# Fitting a minibinder to the helical face of GrpE

How does a small protein cover a long, greasy surface interrupted by charge? This site on the nucleotide exchange factor GrpE from Dictyobacter is largely helical, with leucine, isoleucine, phenylalanine and methionine lying among acidic and other polar groups. The binder has 94 residues and meets it with helices 2 and 3 and the loop between them.

Target sequence: MTEEQQATFTDTATQSPIQTALPPTEQEIAIPAAEDKNVELIEQTFQGMQQLLKTMQGLKQDFETKVKYDESKERMIDTLHSELQSYREGLHFKILRPLFIDLISLYDDINHITDNMQKEFPGLDATIIANIESFAESVEEMLSNNGVETFQVAEETFVSNKQRTLRAIPTTDASLDKHIARRLRKGFLYENRVLRPEMVETYRYVAEQPQA

Starting binder: DEEDEDLEEERKEVKKEGKKMIKELKEKIKNGEVTEEVVKEALKVIMKALKIEMKLEDPFDPELVELVKELIKLLREFLKLLVKNIIKKEKEKE

A model of the two together, with the target as the first chain:
């Protein structure tokens, strides 16, 4: 090992063939002629100025590279922050969606209760109905505060991505086919996503039977 | 952050309120002591819980989420009993 160390390092040092044959700074500095001192001084000054310029250009390039790298890193950090925010919002919705569905069910239950009370007991004190209706208003407020809004489709014809048909009512009038017969429950929307479609009854055209 | 630490403390208080309300709803359902005021109180607890979870940037607290689910379930049962009691009382006036 010790013998191999000297042979290896000697080859490595010799393998850099540029180091002694091309050490331009030391050979440039060692100017032999003393008789032409003005020319030698001008040459040394010029070489010094060129070396300084080269050094300044290298510093300029390093500075520009570092600044450009920092800007790219800053954009990458901003991109990562944006992606994390989007992921967090999607996770929040995934966790909250079952709660929103449960609140929507509570809202529907309360409204169903008040409808039934009014039908079965038309003389019931209006204050009682109003108090129970205020519970539905509270549930709707909770949903709205969390970005869940009610909607009804403006079109008179069925819109399959925003509505669900609970019943198809037969009709002999072909012009009513796929038209809304009755709106039963409001739809609920969260950030352009349909949480629960609007519940409707639609007409379905049924040709008259020639005979029964 | 400074606001997040205040909200974490408020979250802890709302969890305590939620557990108390669940016990109260269960007891009042069992005893038949159902009132509109208890419904209002339960809705307020649910509203507070949702507001806190929407303000926090950290992930939702699984315990608070389960408390809210239980509150909603019990509240639906409580409302059915409340309506039955209102109707029964109105029929007795006749």
């Amino acid at each position: 090992m010790t013998e191999e160390q000297q042979a290896t390092f000697t080859d490595t040092a010799t393998q850099s063939p540029i180091q002694t044959a091309l050490p331009p700074t030391e050979q440039e500095i060692a100017i032999p002629a003393a008789e032409d001192k003005n020319v030698e001084l001008i040459e040394q000054t010029f070489q010094g100025m060129q070396q300084l310029l080269k050094t300044m250009q290298g510093l300029k390039q390093d500075f520009e590279t570092k600044v450009k790298y920092d800007e790219s890193k800053e954009r990458m950090i901003d991109t990562l922050h944006s992606e994390l925010q989007s992921y967090r919002e999607g996770l929040h919705f995934k966790i909250l969606r079952p709660l929103f569905i449960d609140l929507i069910s509570l809202y529907d239950d309360i409204n169903h209760i008040t409808d039934n009370m009014q039908k079965e007991f038309p003389g019931l004190d209006a204050t009682i109905i109003a108090n129970i209706e205020s519970f539905a208003e509270s549930v709707e407020e909770m949903l709205s505060n969390n970005g869940v809004e009610t909607f009804q489709v403006a079109e008179e014809t069925f819109v399959s991505n925003k509505q669900r048909t609970l019943r198809a009512i037969p009709t002999t009038d072909a012009s009513l086919d796929k038209h809304i017969a009755r709106r039963l429950r409001k739809g609920f929307l969260y950030e352009n996503r349909v949480l629960r479609p609007e519940m409707v009854e639609t007409y379905r055209y049924v040709a008259e039977q020639p005979q029964a | 952050d400074e606001e997040d630490e205040d909200l974490e403390e408020e979250r802890k208080e709302v969890k305590k309120e939620g557990k108390k309300m669940i016990k109260e709803l269960k007891e009042k359902i069992k005893n038949g002591e159902v009132t509109e005021e208890v419904v209002k109180e339960a809705l307020k607890v649910i509203m507070k819980a949702l507001k806190i979870e929407m303000k926090l940037e950290d992930p939702f607290d699984p315990e608070l989420v389960e408390l809210v689910k239980e509150l909603i379930k019990l509240l639906r049962e409580f409302l059915k009993l409340l309506v039955k009691n209102i109707i029964k009382k109105e029929k007795e006036k006749e």

All structures here, like every shift in binding, are computed predictions that no measurement has checked. Each step makes one swap in the incumbent, the best binder so far, and is judged against it.

Step 1. What happens on swapping Leu79 to Ile in helix 3? Result: computed binding goes up, and this design becomes the incumbent. Leucine touches target Ile110 and Phe135, while isoleucine keeps only Ile110 in this model. Branching nearer the backbone may fit better, but the contacts alone do not explain the gain.

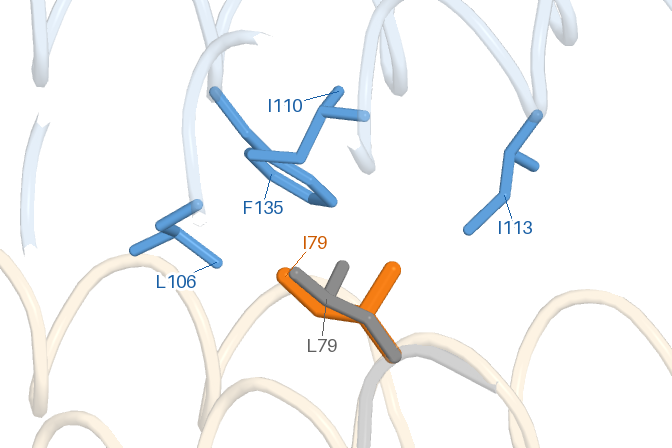
Leu79 to Ile, with the old side chain gray, the new one orange, and target Leu106, Ile110, Ile113 and Phe135 blue. Each close-up shows one of several predicted models, with close polar atoms joined by dashes; a bond that most other predictions lack is treated as absent in the text.

Step 2. Does a charge reversal late in helix 3, Lys91 to Glu, matter? Result: the ranking is about the same, and Lys91 stays. Both side chains lie against target Phe121, probably through their hydrocarbon stems, which would work with either charge.

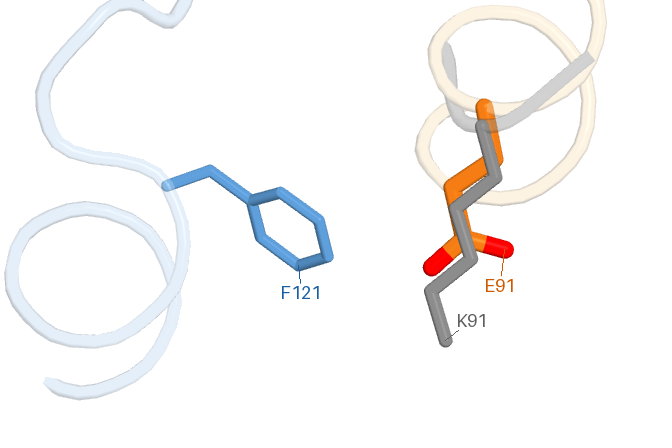
Lys91 to Glu beside target Phe121.

Step 3. How does Leu50 to Tyr in helix 2 fare? Result: the predicted effect is neutral, so Leu50 remains. Tyrosine trades target Met142 for Leu99, Phe100 and Leu103, and hydrogen-bonds to the Leu99 backbone. Binder Val68 and Lys69 lose hold of that same leucine, so gains and losses may cancel.

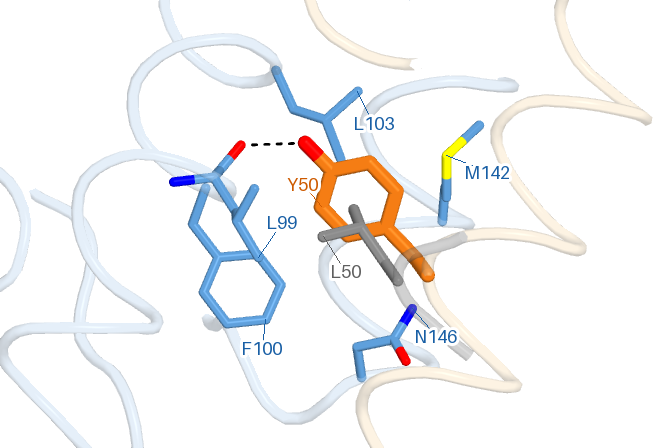
Leu50 to Tyr among target Leu99, Phe100, Leu103, Met142 and Asn146.

Step 4. What follows from Pro62 to Asn, early in helix 3? Result: the design ranks higher and is the new incumbent. Proline has no steady target contact, and asparagine only grazes target Ile95. Elsewhere, binder Met54 gains target Tyr190, and binder Glu57 replaces Phe60 against target His92. The benefit may be indirect, with a freer backbone letting the nearby loop resettle.

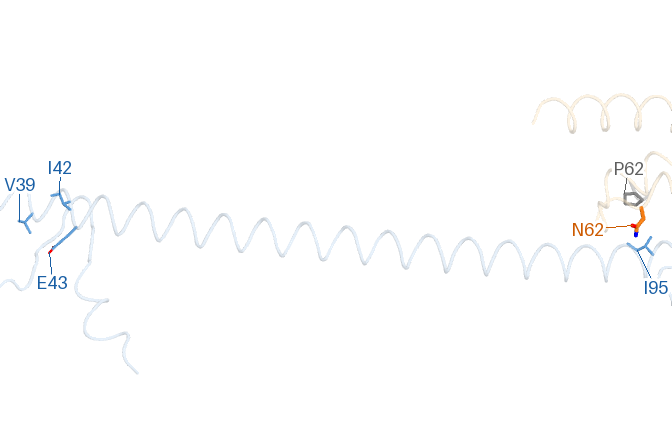
Pro62 to Asn with target Val39, Ile42, Glu43 and Ile95.

Step 5. What does the polar swap Leu56 to Gln do at the end of helix 2? Result: computed binding holds level, and the swap is dropped. A glancing contact with target Arg88 gives way to one with His92, suggesting that neither side chain contributes much.

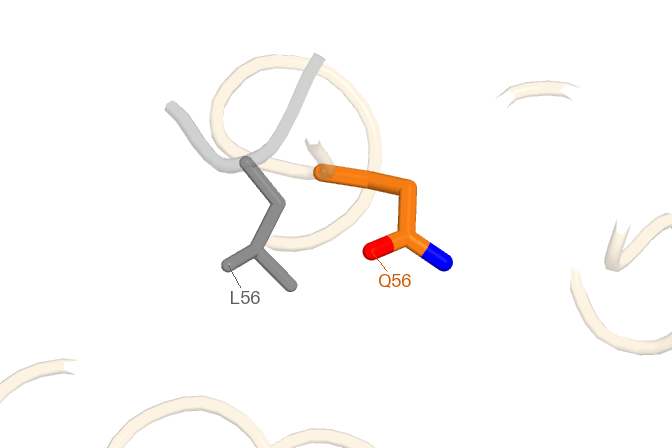
Leu56 to Gln, with no target residue near enough to draw.

Step 6. How does the design respond to Ile87 to Gln in helix 3? Result: it is a poorer predicted binder, so Ile87 stays. Glutamine keeps isoleucine's contact with target Phe121 and hydrogen-bonds to target Glu120, which also gains a salt bridge from binder Lys91. These polar links may not repay the loss of a hydrophobic partner for the ring. Binder Ile72 also loses target Leu106.

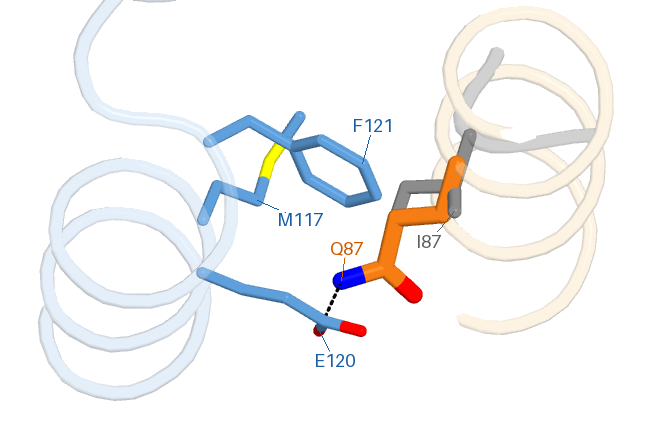
Ile87 to Gln near target Met117, Glu120 and Phe121.

Step 7. What comes of Glu66 to Lys in helix 3? Result: the ranking hardly moves, and the incumbent stands. Neither residue steadily touches the target. Binder Lys69 gains a salt bridge to target Asp102 while binder Glu57 loses its contacts, with no evident net benefit.

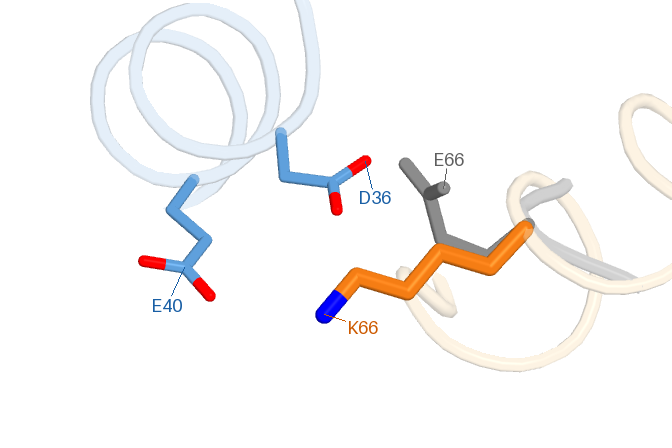
Glu66 to Lys with target Asp36 and Glu40.

Step 8. Does an aromatic ring in helix 3, Val68 to Phe, change anything? Result: computed binding is essentially unchanged, so Val68 is kept. The ring retains target Leu99 and reaches Leu103, but binder Leu43 loses target Met142. There seems to be room for bulk here without a reward for it.

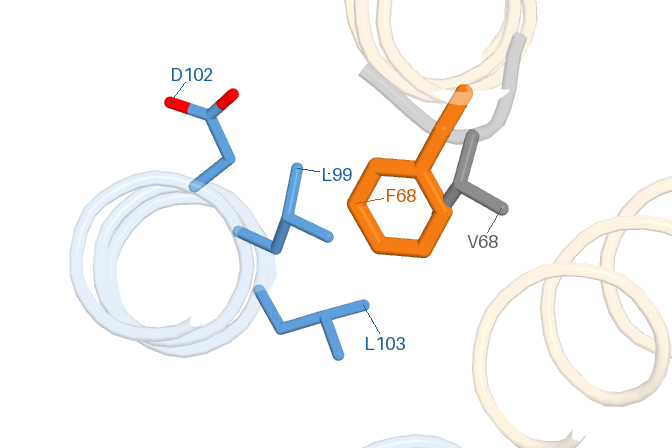
Val68 to Phe beside target Leu99, Asp102 and Leu103.

Step 9. What about Ile72 to Phe, one turn farther along? Result: the design ranks far lower and is discarded. Isoleucine sits against target Asp102, Leu103 and Leu106. Phenylalanine exchanges Leu106 for Leu99, and binder Met54 loses target Tyr190. A rigid ring probably fits poorly where the helices meet closely.

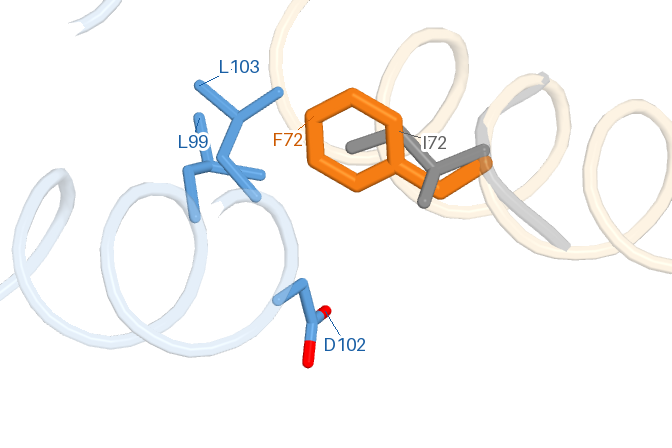
Ile72 to Phe beside target Leu99, Asp102 and Leu103.

Step 10. How does Ile87 to Met in helix 3 compare? Result: it is a comparable predicted binder, and Ile87 remains. Methionine keeps target Phe121 and adds Met117 and Glu120, while binder Ile86 loses target Ile128. Taken with glutamine's outcome, this suggests that hydrophobic character matters more here than exact shape.

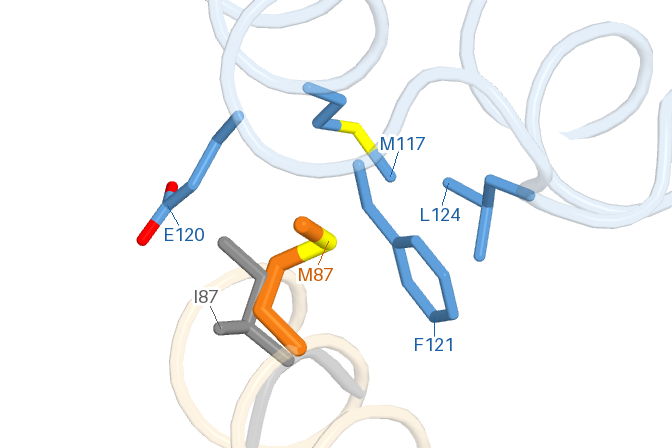
Ile87 to Met among target Met117, Glu120, Phe121 and Leu124.

Step 11. What is the effect of Glu57 to Thr in the loop? Result: the ranking stays level, leaving the incumbent in place. Glutamate makes a backbone hydrogen bond with target Arg88 and touches His92, but sits near the like charge of Glu89. Threonine gives up all of this, perhaps shedding attraction and repulsion in similar measure.

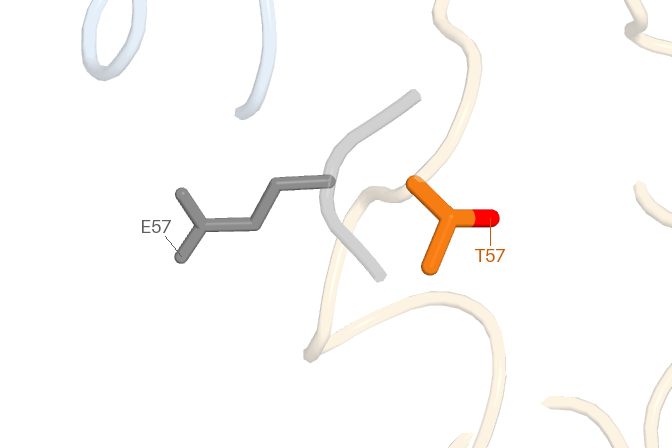
Glu57 to Thr, with no target residue within drawing range.

Step 12. What does Leu50 to Pro do within helix 2? Result: the predicted effect is neutral, and the swap is not kept. Proline holds target Leu99 and exchanges Met142 for Phe100 and Asn146, while binder Met54 loses target Asn146 and Tyr190. Proline usually strains a helix, and the contacts do not explain why it is tolerated.

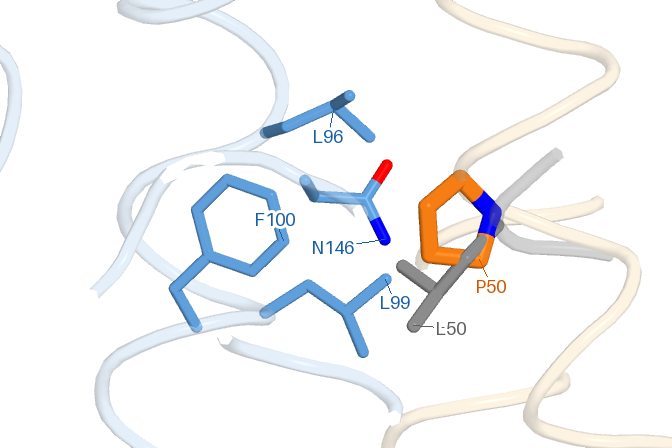
Leu50 to Pro among target Leu96, Leu99, Phe100 and Asn146.

Step 13. Does Leu82 to Met in helix 3 shift the ranking? Result: not appreciably, so Leu82 stays. Both rest on target Phe135, and their similar size and greasiness may make them interchangeable, although binder Ile79 does not reach that ring in the variant.

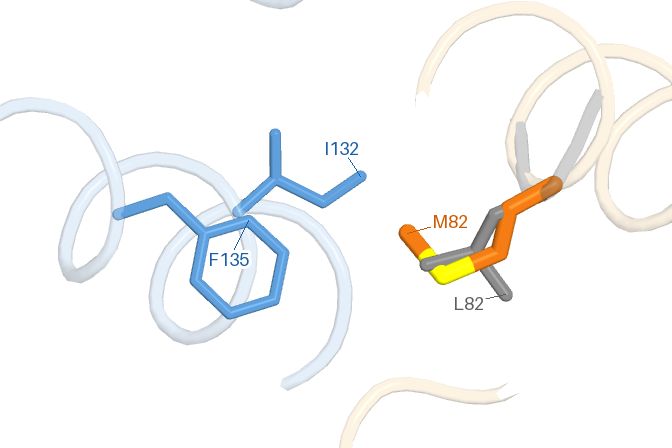
Leu82 to Met near target Ile132 and Phe135.

Step 14. How does Ile46 to Tyr in helix 2 turn out? Result: computed binding goes down sharply, and Ile46 is retained. Tyrosine keeps target Met142 and reaches Leu103, but binder Leu43 loses target Phe135, and binder Glu53 loses its backbone hydrogen bond with target His92. The large, polar-tipped ring may push helix 2 out of position.

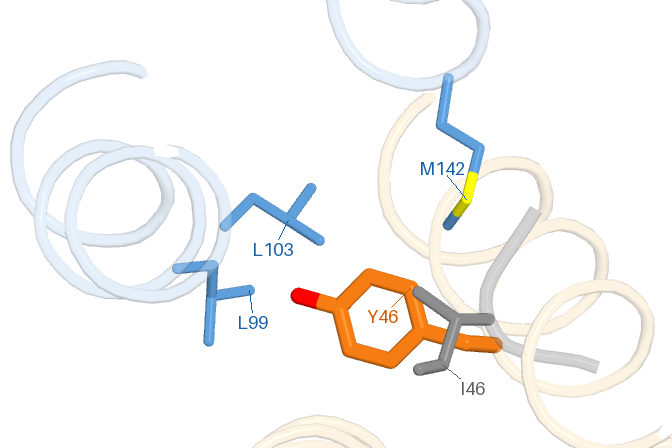
Ile46 to Tyr with target Leu99, Leu103 and Met142.

Step 15. What does one extra carbon, Val83 to Leu, do in helix 3? Result: the predicted effect is strongly negative, so Val83 stays. Both residues touch target Ile113 and Met117, so the local contacts offer no explanation. Distant binder residues Met54 and Glu57 lose target Tyr190 and Arg88 respectively, hinting that the longer side chain shifts the whole binder.

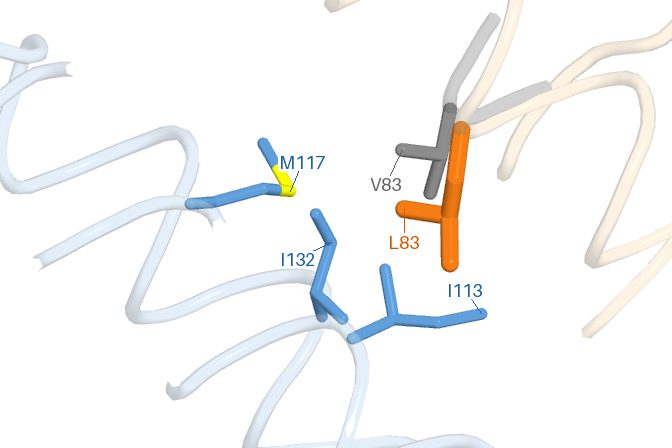
Val83 to Leu with target Ile113, Met117 and Ile132.

Step 16. And the same change earlier in helix 3, Val68 to Leu? Result: the design ranks alongside the incumbent, which stands. Either residue touches target Leu99, though binder Leu43 again loses target Met142. As with phenylalanine, this position appears to absorb extra volume.

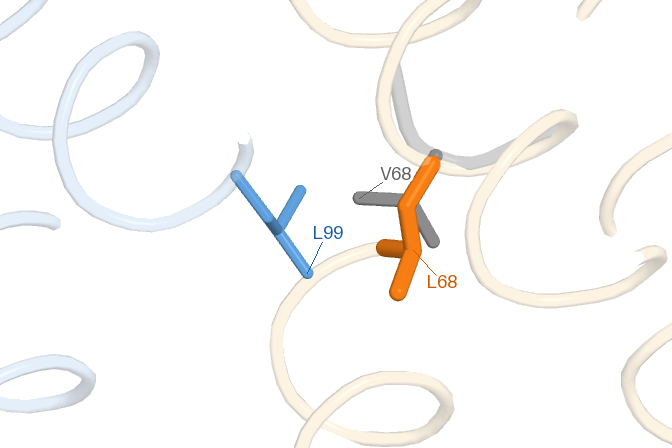
Val68 to Leu beside target Leu99.

Step 17. What follows from removing a charge in helix 2 with Lys40 to Ile? Result: computed binding is much the same, and Lys40 is kept. Lysine lies along target Phe135, whereas the shorter isoleucine only brushes it, so the added hydrophobicity probably goes unused.

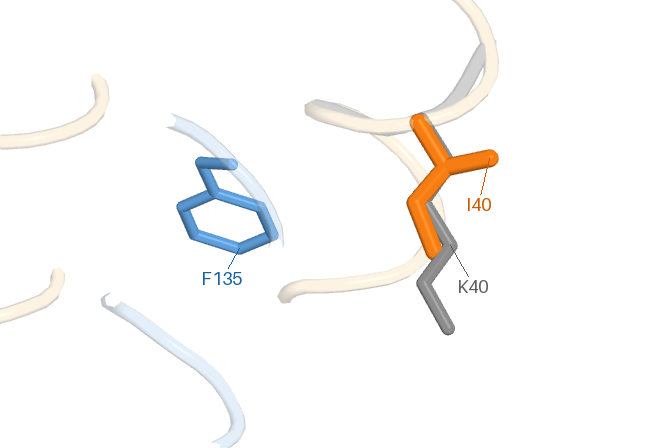
Lys40 to Ile beside target Phe135.

Step 18. How does trimming Glu90 to Ala, late in helix 3, play out? Result: the predicted effect is neutral, and Glu90 stays. Contact moves from target Leu124 to Phe121, and binder Lys91 gains a salt bridge to target Glu120. The binder's carboxylate here seems dispensable.

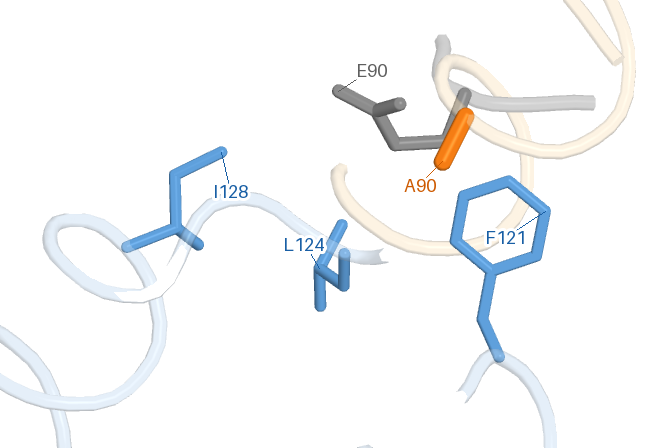
Glu90 to Ala near target Phe121, Leu124 and Ile128.

The best design overall carries Leu79 to Ile and Pro62 to Asn. It ranks higher than the starting binder, and its interface is predicted with confidence.

Final binder: DEEDEDLEEERKEVKKEGKKMIKELKEKIKNGEVTEEVVKEALKVIMKALKIEMKLEDPFDNELVELVKELIKLLREFIKLLVKNIIKKEKEKE

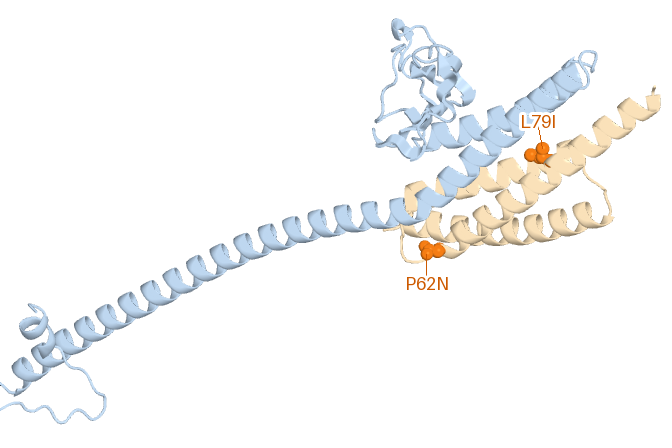
The final complex, with the target pale blue, the binder pale orange, and binder Asn62 and Ile79 as orange spheres.

What does this target want from a binder? The predictions favor a closely fitted aliphatic face. Binder Val39, Leu43, Ile46 and Met47 cover target Phe135 and Met142. Binder Ile72 meets target Leu103 and Leu106, while binder Val83 meets target Ile113 and Met117. Isoleucine is preferred to leucine at binder position 79, where the final model shows it touching target Ile110 and Phe135. Position 87 favors a hydrophobic partner for target Phe121, and position 62 favors asparagine over proline. Polar links from binder Glu36 to target Asn131, and from binder Arg76 to target Ser105 and Asp109, accompany this face, though no swap tests them.

The predictions weigh most heavily against more bulk at binder positions 46, 72 and 83, each judged from a single swap, and also against a polar amide at 87. Positions 40, 50, 56, 57, 66, 68, 82, 90 and 91 accept the swaps tried without predicted gain, so a new hydrogen bond or salt bridge is not by itself a reason to expect tighter binding.